Interviewer: The target is U6 snRNA phosphodiesterase from Polyneoptera, possibly just one domain. The site combines a helical surface with an adjoining loop, and the binder is a 94-residue minibinder.

Target: MAVPSKSALSLLKDYDGSESSEEEVTETSSSRKRSASKQWLPSNHKKSNISGVERLPLPSLLKLSQDSQNPLTNDPELHDGRIRSFPHERGNWATYIYIPYKMTPSVEAFMDVVVSRLTNFNLKPVSDFHISLTKTVILRHHWIDLFVKSVQERTKTIPRFQISFGSVKIYCNETRTRTFVGLEISEGLEELKRSINVLDKCLAEFNLPPYYQDPSFHLSIGWVVGDAEEQMTTVLPQLDISFKQFIFANAAQWAFPVTQFLCKTGNKFFAFQLVS

Starting binder: DDDDDEEEEIKEFIEERRQDVKVFRRFLKRFKSSKNSSDGNSSEDGSALKKFFKKILKDIKFAYEYFSDSDDGDNDFFIFELEELLIELLRAAR

The predicted pose of the binder on its target:
Amino acid sequence: MAVPSKSALSLLKDYDGSESSEEEVTETSSSRKRSASKQWLPSNHKKSNISGVERLPLPSLLKLSQDSQNPLTNDPELHDGRIRSFPHERGNWATYIYIPYKMTPSVEAFMDVVVSRLTNFNLKPVSDFHISLTKTVILRHHWIDLFVKSVQERTKTIPRFQISFGSVKIYCNETRTRTFVGLEISEGLEELKRSINVLDKCLAEFNLPPYYQDPSFHLSIGWVVGDAEEQMTTVLPQLDISFKQFIFANAAQWAFPVTQFLCKTGNKFFAFQLVS
Amino acid sequence: DDDDDEEEEIKEFIEERRQDVKVFRRFLKRFKSSKNSSDGNSSEDGSALKKFFKKILKDIKFAYEYFSDSDDGDNDFFIFELEELLIELLRAAR
């Protein structure tokens, strides 16, 4: 299937018809019915937050280009005889996509049972409950918009679905430096697998690793340092008995609808709504 | 050698830009396939791809000019690698 080689330039030209590289006129007061101060605050993207409030944050980052400089000059003062103080920005953004989970009273009460039965292991709590749909990957800053757009386009046709927890499990991370206790999902697995296939395509566009090859979906509820998988597994029969009792008594609280996926990249969050 | 760290950073930069060009080509191929499925409403995809193209073109071109302005012949390898990336990017975008 041959495609003309200048398609991208045509696309850029088609969208670039009215772009002016010199911001000639920035004054098109479109009549936003809204008077509330939507304040263009966002409007003057040429920014210069004149004063106001700011205190500048501690710049714990980046050496990036103090940019505005003209580093094209080959100034020997840079670095003693090696003239290349080459600017290099490192925008590495830890990123993962997940399903957020909101605790129900029955699941919370079961977690208390788990903590009680694992009291000898110094179990540490999990601070935010979620079901991971990707590994944590590193995005470069300038990839973020393209990645988020790809995820949005590929996930917007995924129907909402329901999942249920079906068992308690003990597992280690890949480096065996943490051992987790969690709830394993038993209903909704096909929908989760399809979702991972969609997300893996987005990751592959950036040469990022796919989800685990033999996927297991779970909600972590606590963990310990080190490899305690064998020892903690000896408690599973007792945890299984309690788990079945809780599900028998409150089955509806052990299922929930998946209506959206969330993406965290660095300190930014994006939400992707599934189809009603 | 006292320049090893800086030389390694330059090599990392070039490799990152090489990955950027690969990403651009993949999205361009996907965008062309989307047009062939008679979905004429791809303007938002094109806008994000255009921004991405402009950013990586700017970065590669800046580095190429930075090393080309140097009298240091040790930069010839970096100049050749960056020139190849520029050519690959511009030809893909045609």

How do they meet?

Designer: The binder's first two helices lie against the target's loop around Phe86 and its helical patch around Trp143, Leu146 and Phe206. Every structure and outcome here is predicted, and none is measured.

Interviewer: What does E6Q+R91E do?

Designer: Binder Glu6, in helix 1, rests against target Arg84, while Arg91 in helix 3 has no stable partner. Predicted binding is essentially unchanged, so the start remains the running best. The binder shifts, with Gln6 grazing target Ser85 and Glu91 grazing target Leu11. Neither original charge seems essential.

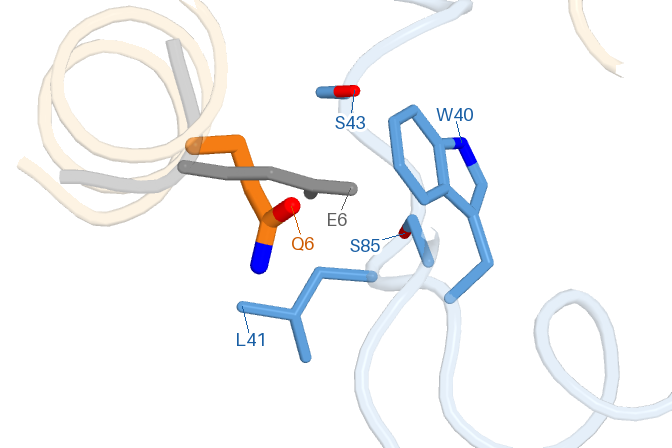
E6Q near target Trp40 and Ser85, with the old side chain gray, the new one orange and target residues blue. Each close-up shows one of several predicted models, with close polar atoms joined by dashes; the description keeps to bonds found in a majority of the models.

Interviewer: And L28W+S43D+D69Y?

Designer: Binder Leu28 in helix 1 and Ser43 and Asp69 in helix 2 make no lasting target contact. The variant ranks far worse and cannot be placed reliably. The contacts don't explain this, though the binder's own fold may suffer.

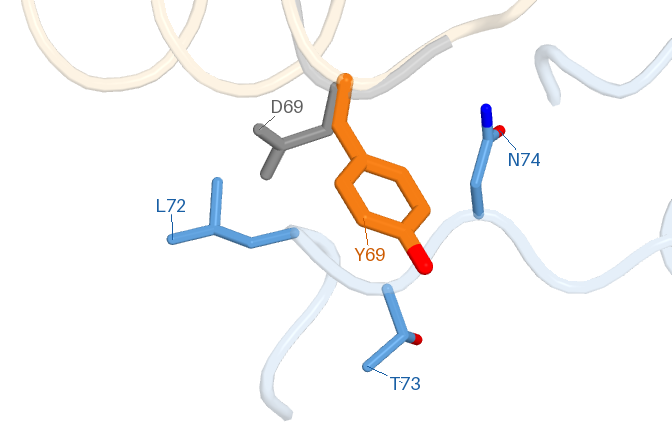
D69Y overlaid on the earlier pose, near target Leu72, Thr73 and Asn74.

Interviewer: What about D2L+V23I+A63G?

Designer: The binder's loop residue Asp2 is free of the target, Val23 in helix 1 meets target Phe206, and Ala63 in helix 2 meets target Phe86. This variant scores above the start and becomes the running best. In a shifted pose, Ile23 also reaches target Trp143, while Leu2 and Gly63 have no regular partners. Binder Phe62 picks up target Phe86. Isoleucine's extra carbon may fill the aromatic patch better, but its share isn't isolated.

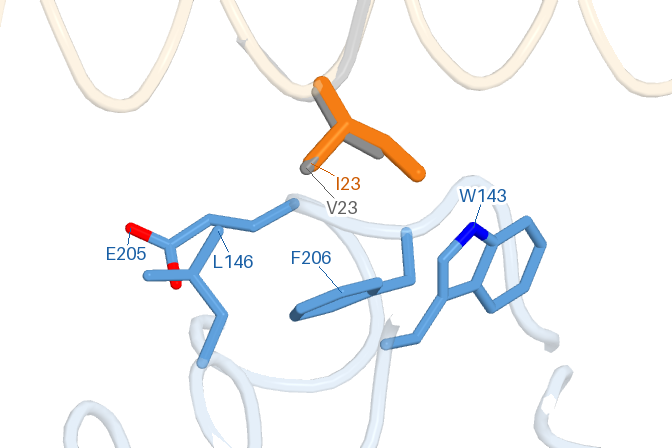
V23I beside target Trp143 and Phe206.

Interviewer: How does F13R+D76S fare?

Designer: Binder Phe13, in helix 1, lies against target Phe86 and His88, and Asp76 in helix 3 is unengaged. The calculation disfavors the pair. Arg13 keeps target Phe86 and forms a salt bridge with Glu89 but loses His88, and the binder's helix 2 aromatics shed loop contacts. The charge pair probably cannot repay the lost packing.

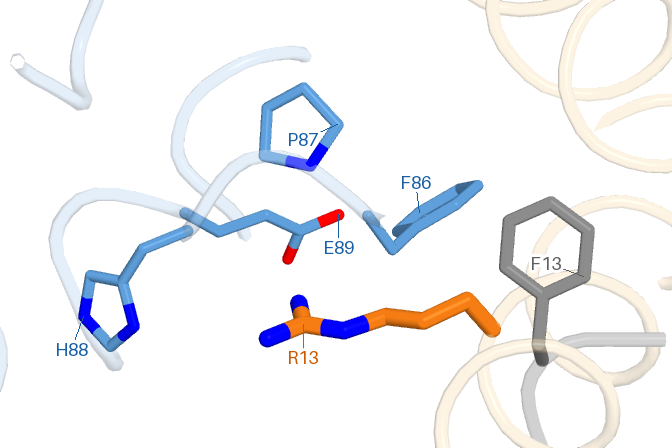
F13R with target Phe86, His88 and Glu89.

Interviewer: What happens with R30Q+L86W?

Designer: Binder Arg30, in helix 1, hydrogen-bonds to target Ser150 and pairs with Glu205, despite nearby Arg154. Binder Leu86, in helix 3, touches target Ala8 and Leu12. Predicted binding is sharply reduced, leaving no dependable pose. Either the lost salt bridge or tryptophan's bulk could be responsible.

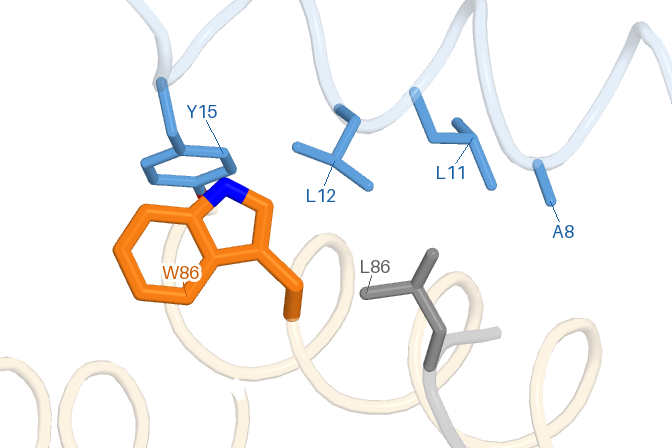
L86W overlaid on the earlier pose, near target Ala8 and Leu12.

Interviewer: And E16Y+F27R, both in helix 1?

Designer: Binder Glu16 forms a salt bridge with target Arg140, and Phe27 nestles among target Leu146, Ser150, Glu205 and Phe206. The variant scores far below the running best, and its placement is uncertain. Burying a charge in a largely hydrophobic patch is plausibly costly, as is removing arginine's acidic partner.

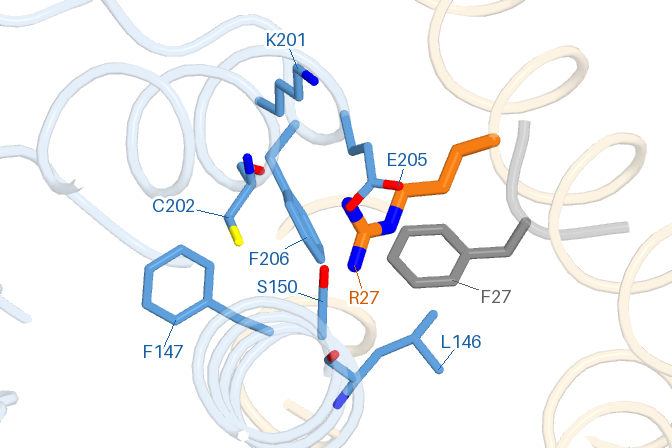
F27R overlaid on the earlier pose, among target Leu146, Ser150 and Phe206.

Interviewer: What comes of I23D+L86V?

Designer: Binder Ile23 contacts target Trp143 and Phe206, while binder Leu86 contacts target Ala8 and Leu12. This ranks much worse, with no trustworthy arrangement. Aspartate probably pays heavily to shed water beside aromatic rings, though the shorter valine may contribute.

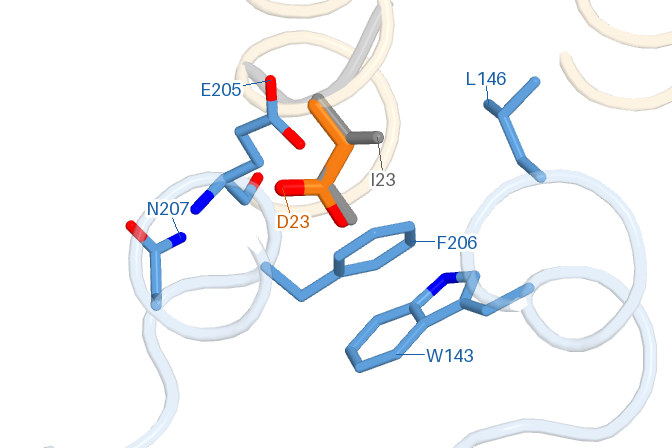
I23D overlaid on the earlier pose, beside target Trp143 and Phe206.

Interviewer: How about F52Y+L89V?

Designer: Binder Phe52, in helix 2, sits against target His142, Trp143 and Leu146, and binder Leu89 in helix 3 has no consistent partner. The calculation strongly disfavors this variant. The pose moves, yet Tyr52 keeps the same neighbors, so contacts offer no explanation. A poorly accommodated hydroxyl or a loosened binder core is possible.

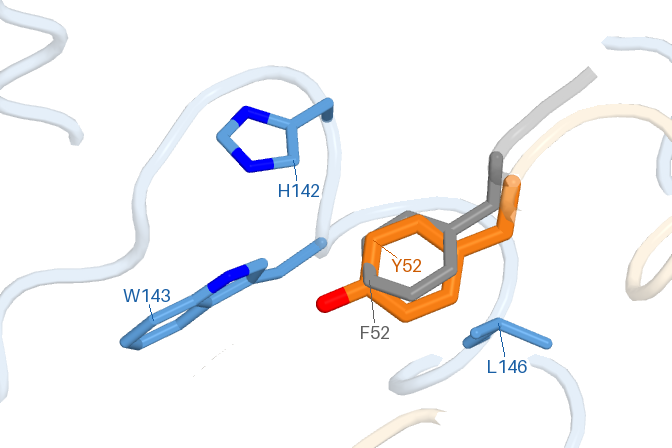
F52Y against target His142, Trp143 and Leu146.

Interviewer: What does A48I+N75S do?

Designer: Binder Ala48, in helix 2, only brushes target Leu146 and Lys149, and Asn75 in helix 3 is off the interface. Predicted binding is improved, making this the running best. Ile48 presses against target Ile50, Asp145, Leu146 and Lys149, and as the binder shifts, its Glu9 hydrogen-bonds to the backbone of target Phe86. Isoleucine likely fills spare room, although Ser75 could also matter.

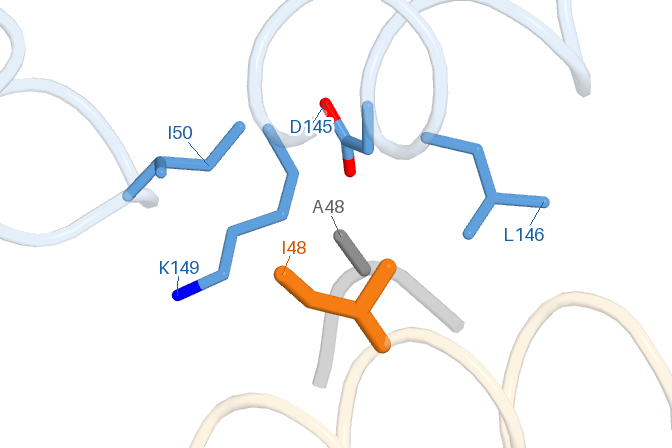
A48I among target Ile50, Asp145, Leu146 and Lys149.

Interviewer: And E6N+F13I?

Designer: Binder Glu6 now touches target Phe86, and Phe13 touches both that ring and target His88. The variant ranks worse. Asn6 merely skims target Arg84, Ile13 skims target His88, and binder Glu9 loses its backbone hydrogen bond. Together with F13R, this suggests the loop prefers a flat aromatic at position 13.

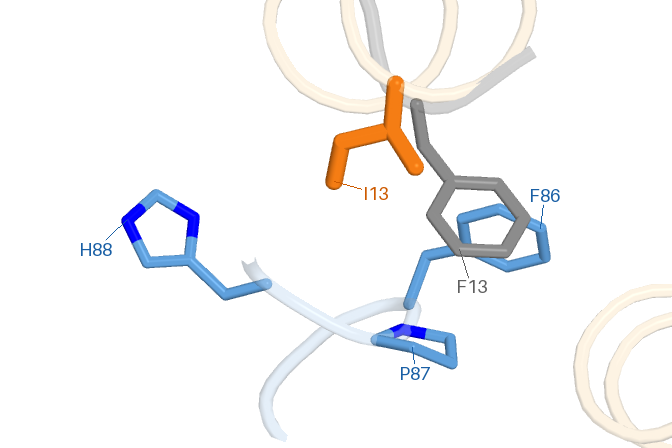
F13I near target Phe86, Pro87 and His88.

Interviewer: What about E16D+D45L?

Designer: Binder Glu16 pairs with target Arg90 and Arg140. Binder Asp45, in helix 2, pairs with target Lys149 but lies near Glu153. The calculation favors this variant, which becomes the running best. Asp16 keeps both salt bridges, Leu45 lies along target Lys149, and binder Leu49 gains target Leu146, though some other contacts go. Leucine may relieve repulsion while covering lysine's carbon chain, but the mutations can't be credited separately.

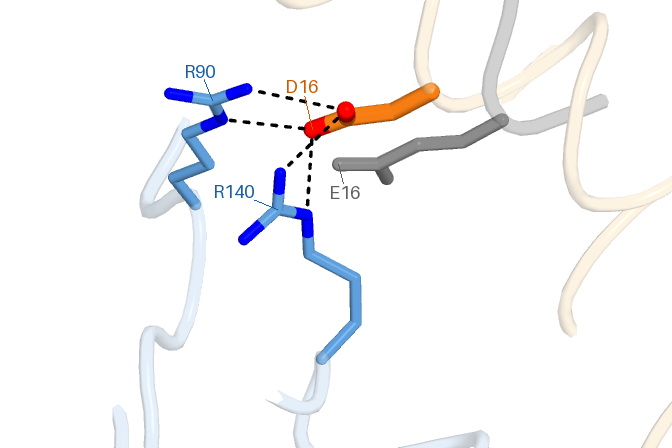
E16D with target Arg90 and Arg140.

Interviewer: How does K55E+Y66M fare?

Designer: In the binder's helix 2, Lys55 leans on target His142, and Tyr66 on target Phe86 and Pro87. The pair scores below the running best. Glu55 disengages, Met66 retains only target Phe86, and binder Glu12 loses its salt bridge to target Arg90. Thinner packing at both patches is a likely cause.

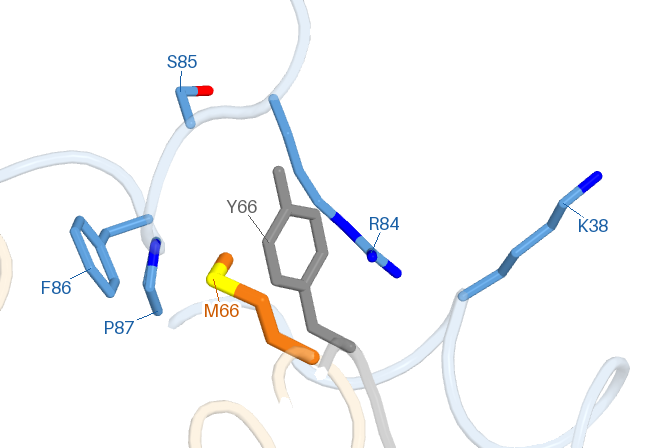
Y66M near target Phe86 and Pro87.

Interviewer: And E6N+F80S?

Designer: Binder Glu6 now rests on target Ser85, and Phe80 in helix 3 grazes target Met1. This ranks about level, so the running best stays. Asn6 keeps target Ser85 and hydrogen-bonds to the backbone of Phe86, while Ser80 still grazes target Met1. Asparagine seems tolerable here, which points toward F13I in the earlier pairing.

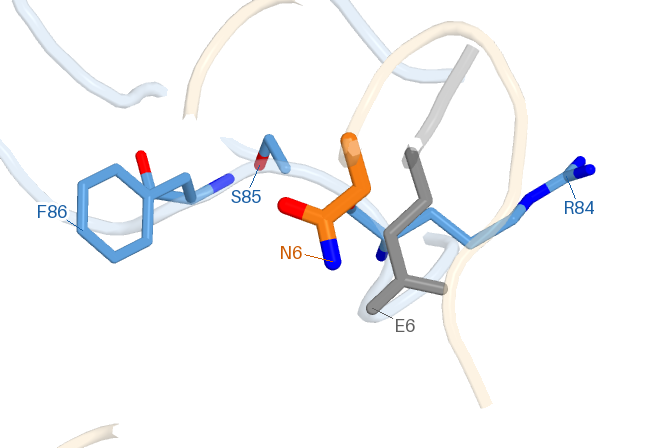
E6N beside target Arg84, Ser85 and Phe86.

Interviewer: What happens with E6D+D76N+F80Y?

Designer: Binder Glu6 touches target Ser85, while binder Asp76 and Phe80 have only glancing contact with target Met1. Predicted binding is reduced. None of the new residues holds a contact, and in the shifted pose binder Phe13 loses target His88 and Asp16 loses its bridge to target Arg90. That rearrangement may be the cost, but its trigger is unclear.

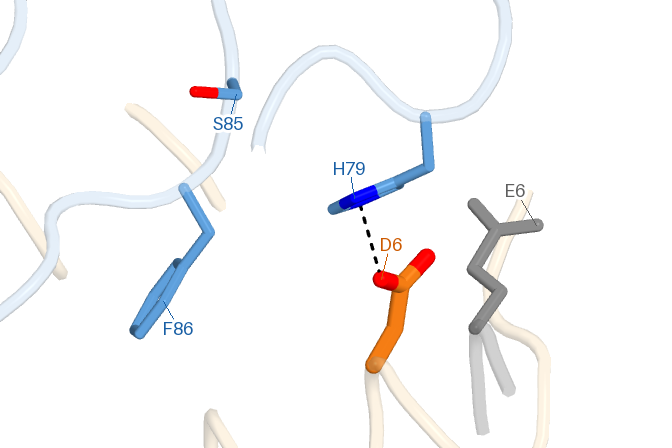
E6D near target His79, Ser85 and Phe86.

Interviewer: How about E44T+L49A+F62Y, all in helix 2?

Designer: Binder Glu44 pairs with target Lys149, Leu49 meets target Leu146, and Phe62 fits among target Trp40, Phe86, Pro87 and His88. The variant ranks far worse. Thr44 touches the lysine without a salt bridge, Ala49 loses contact, and Tyr62 keeps only target Phe86. Any of these losses could matter.

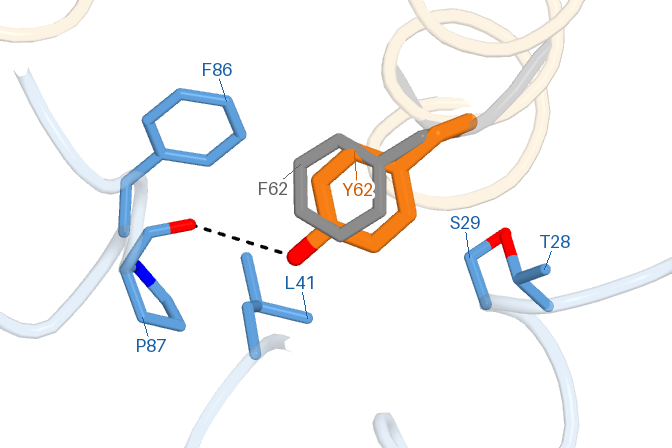
F62Y near target Leu41, Phe86 and Pro87.

Interviewer: And E83K+R94N?

Designer: Binder Glu83, in helix 3, touches target Pro4, and the binder's terminal Arg94 has no settled partner. Predicted binding is about unchanged, and neither mutation is kept. Lys83 lets go and Asn94 brushes target Ser7, suggesting this edge contributes little.

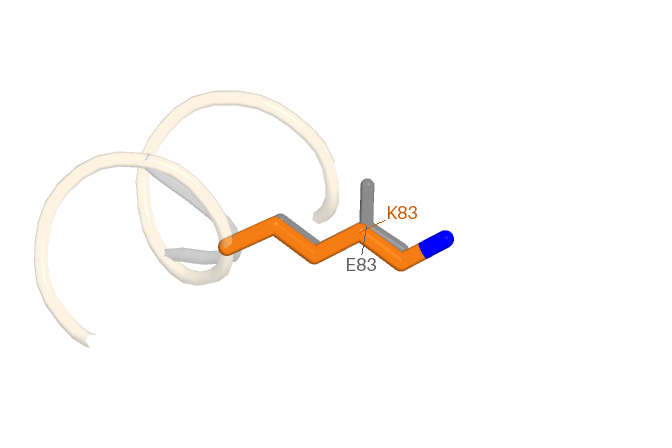
E83K, with no target residue close enough to draw.

Interviewer: Which design is best overall?

Designer: The one carrying D2L+V23I+A63G, A48I+N75S and E16D+D45L. It scores far above the start, and its interface is predicted with confidence.

Final binder: DLDDDEEEEIKEFIEDRRQDVKIFRRFLKRFKSSKNSSDGNSSELGSILKKFFKKILKDIKFGYEYFSDSDDGDSDFFIFELEELLIELLRAAR

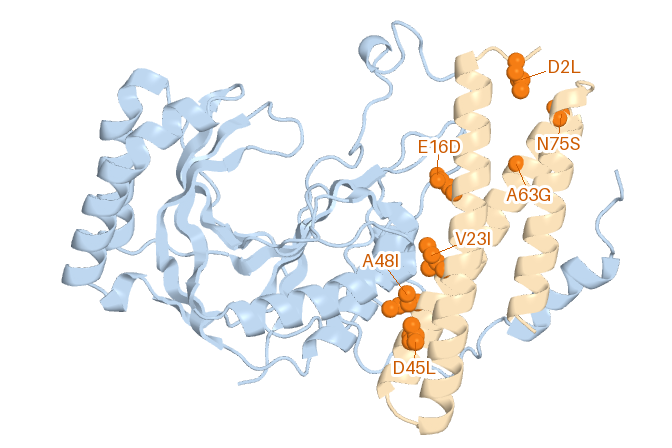
The final complex, with the target pale blue, the binder pale orange and side chains that differ from the start as orange spheres.

Interviewer: So what does this target want from a binder?

Designer: The predictions favor hydrophobic cover over two patches. Binder Ile23, Phe27, Ile48, Leu49 and Phe52 cover the target's Trp143, Leu146 and Phe206, with binder Leu45 alongside target Lys149. The binder's aromatic Phe13, Phe62 and Tyr66 surround the target's Phe86 loop.

Around those patches they favor matched polar groups: an acid at binder position 16 for target Arg90 and Arg140, binder Asp20 hydrogen-bonding to target His142 and Trp143, and binder Arg30 facing target Glu205.

They disfavor variants that put charge at binder positions 13, 23 or 27, turn Phe52 or Phe62 into tyrosine, resize Leu86, or trim the packing at 13, 49 or 66. Because the mutations come in groups, each of these preferences is an inference.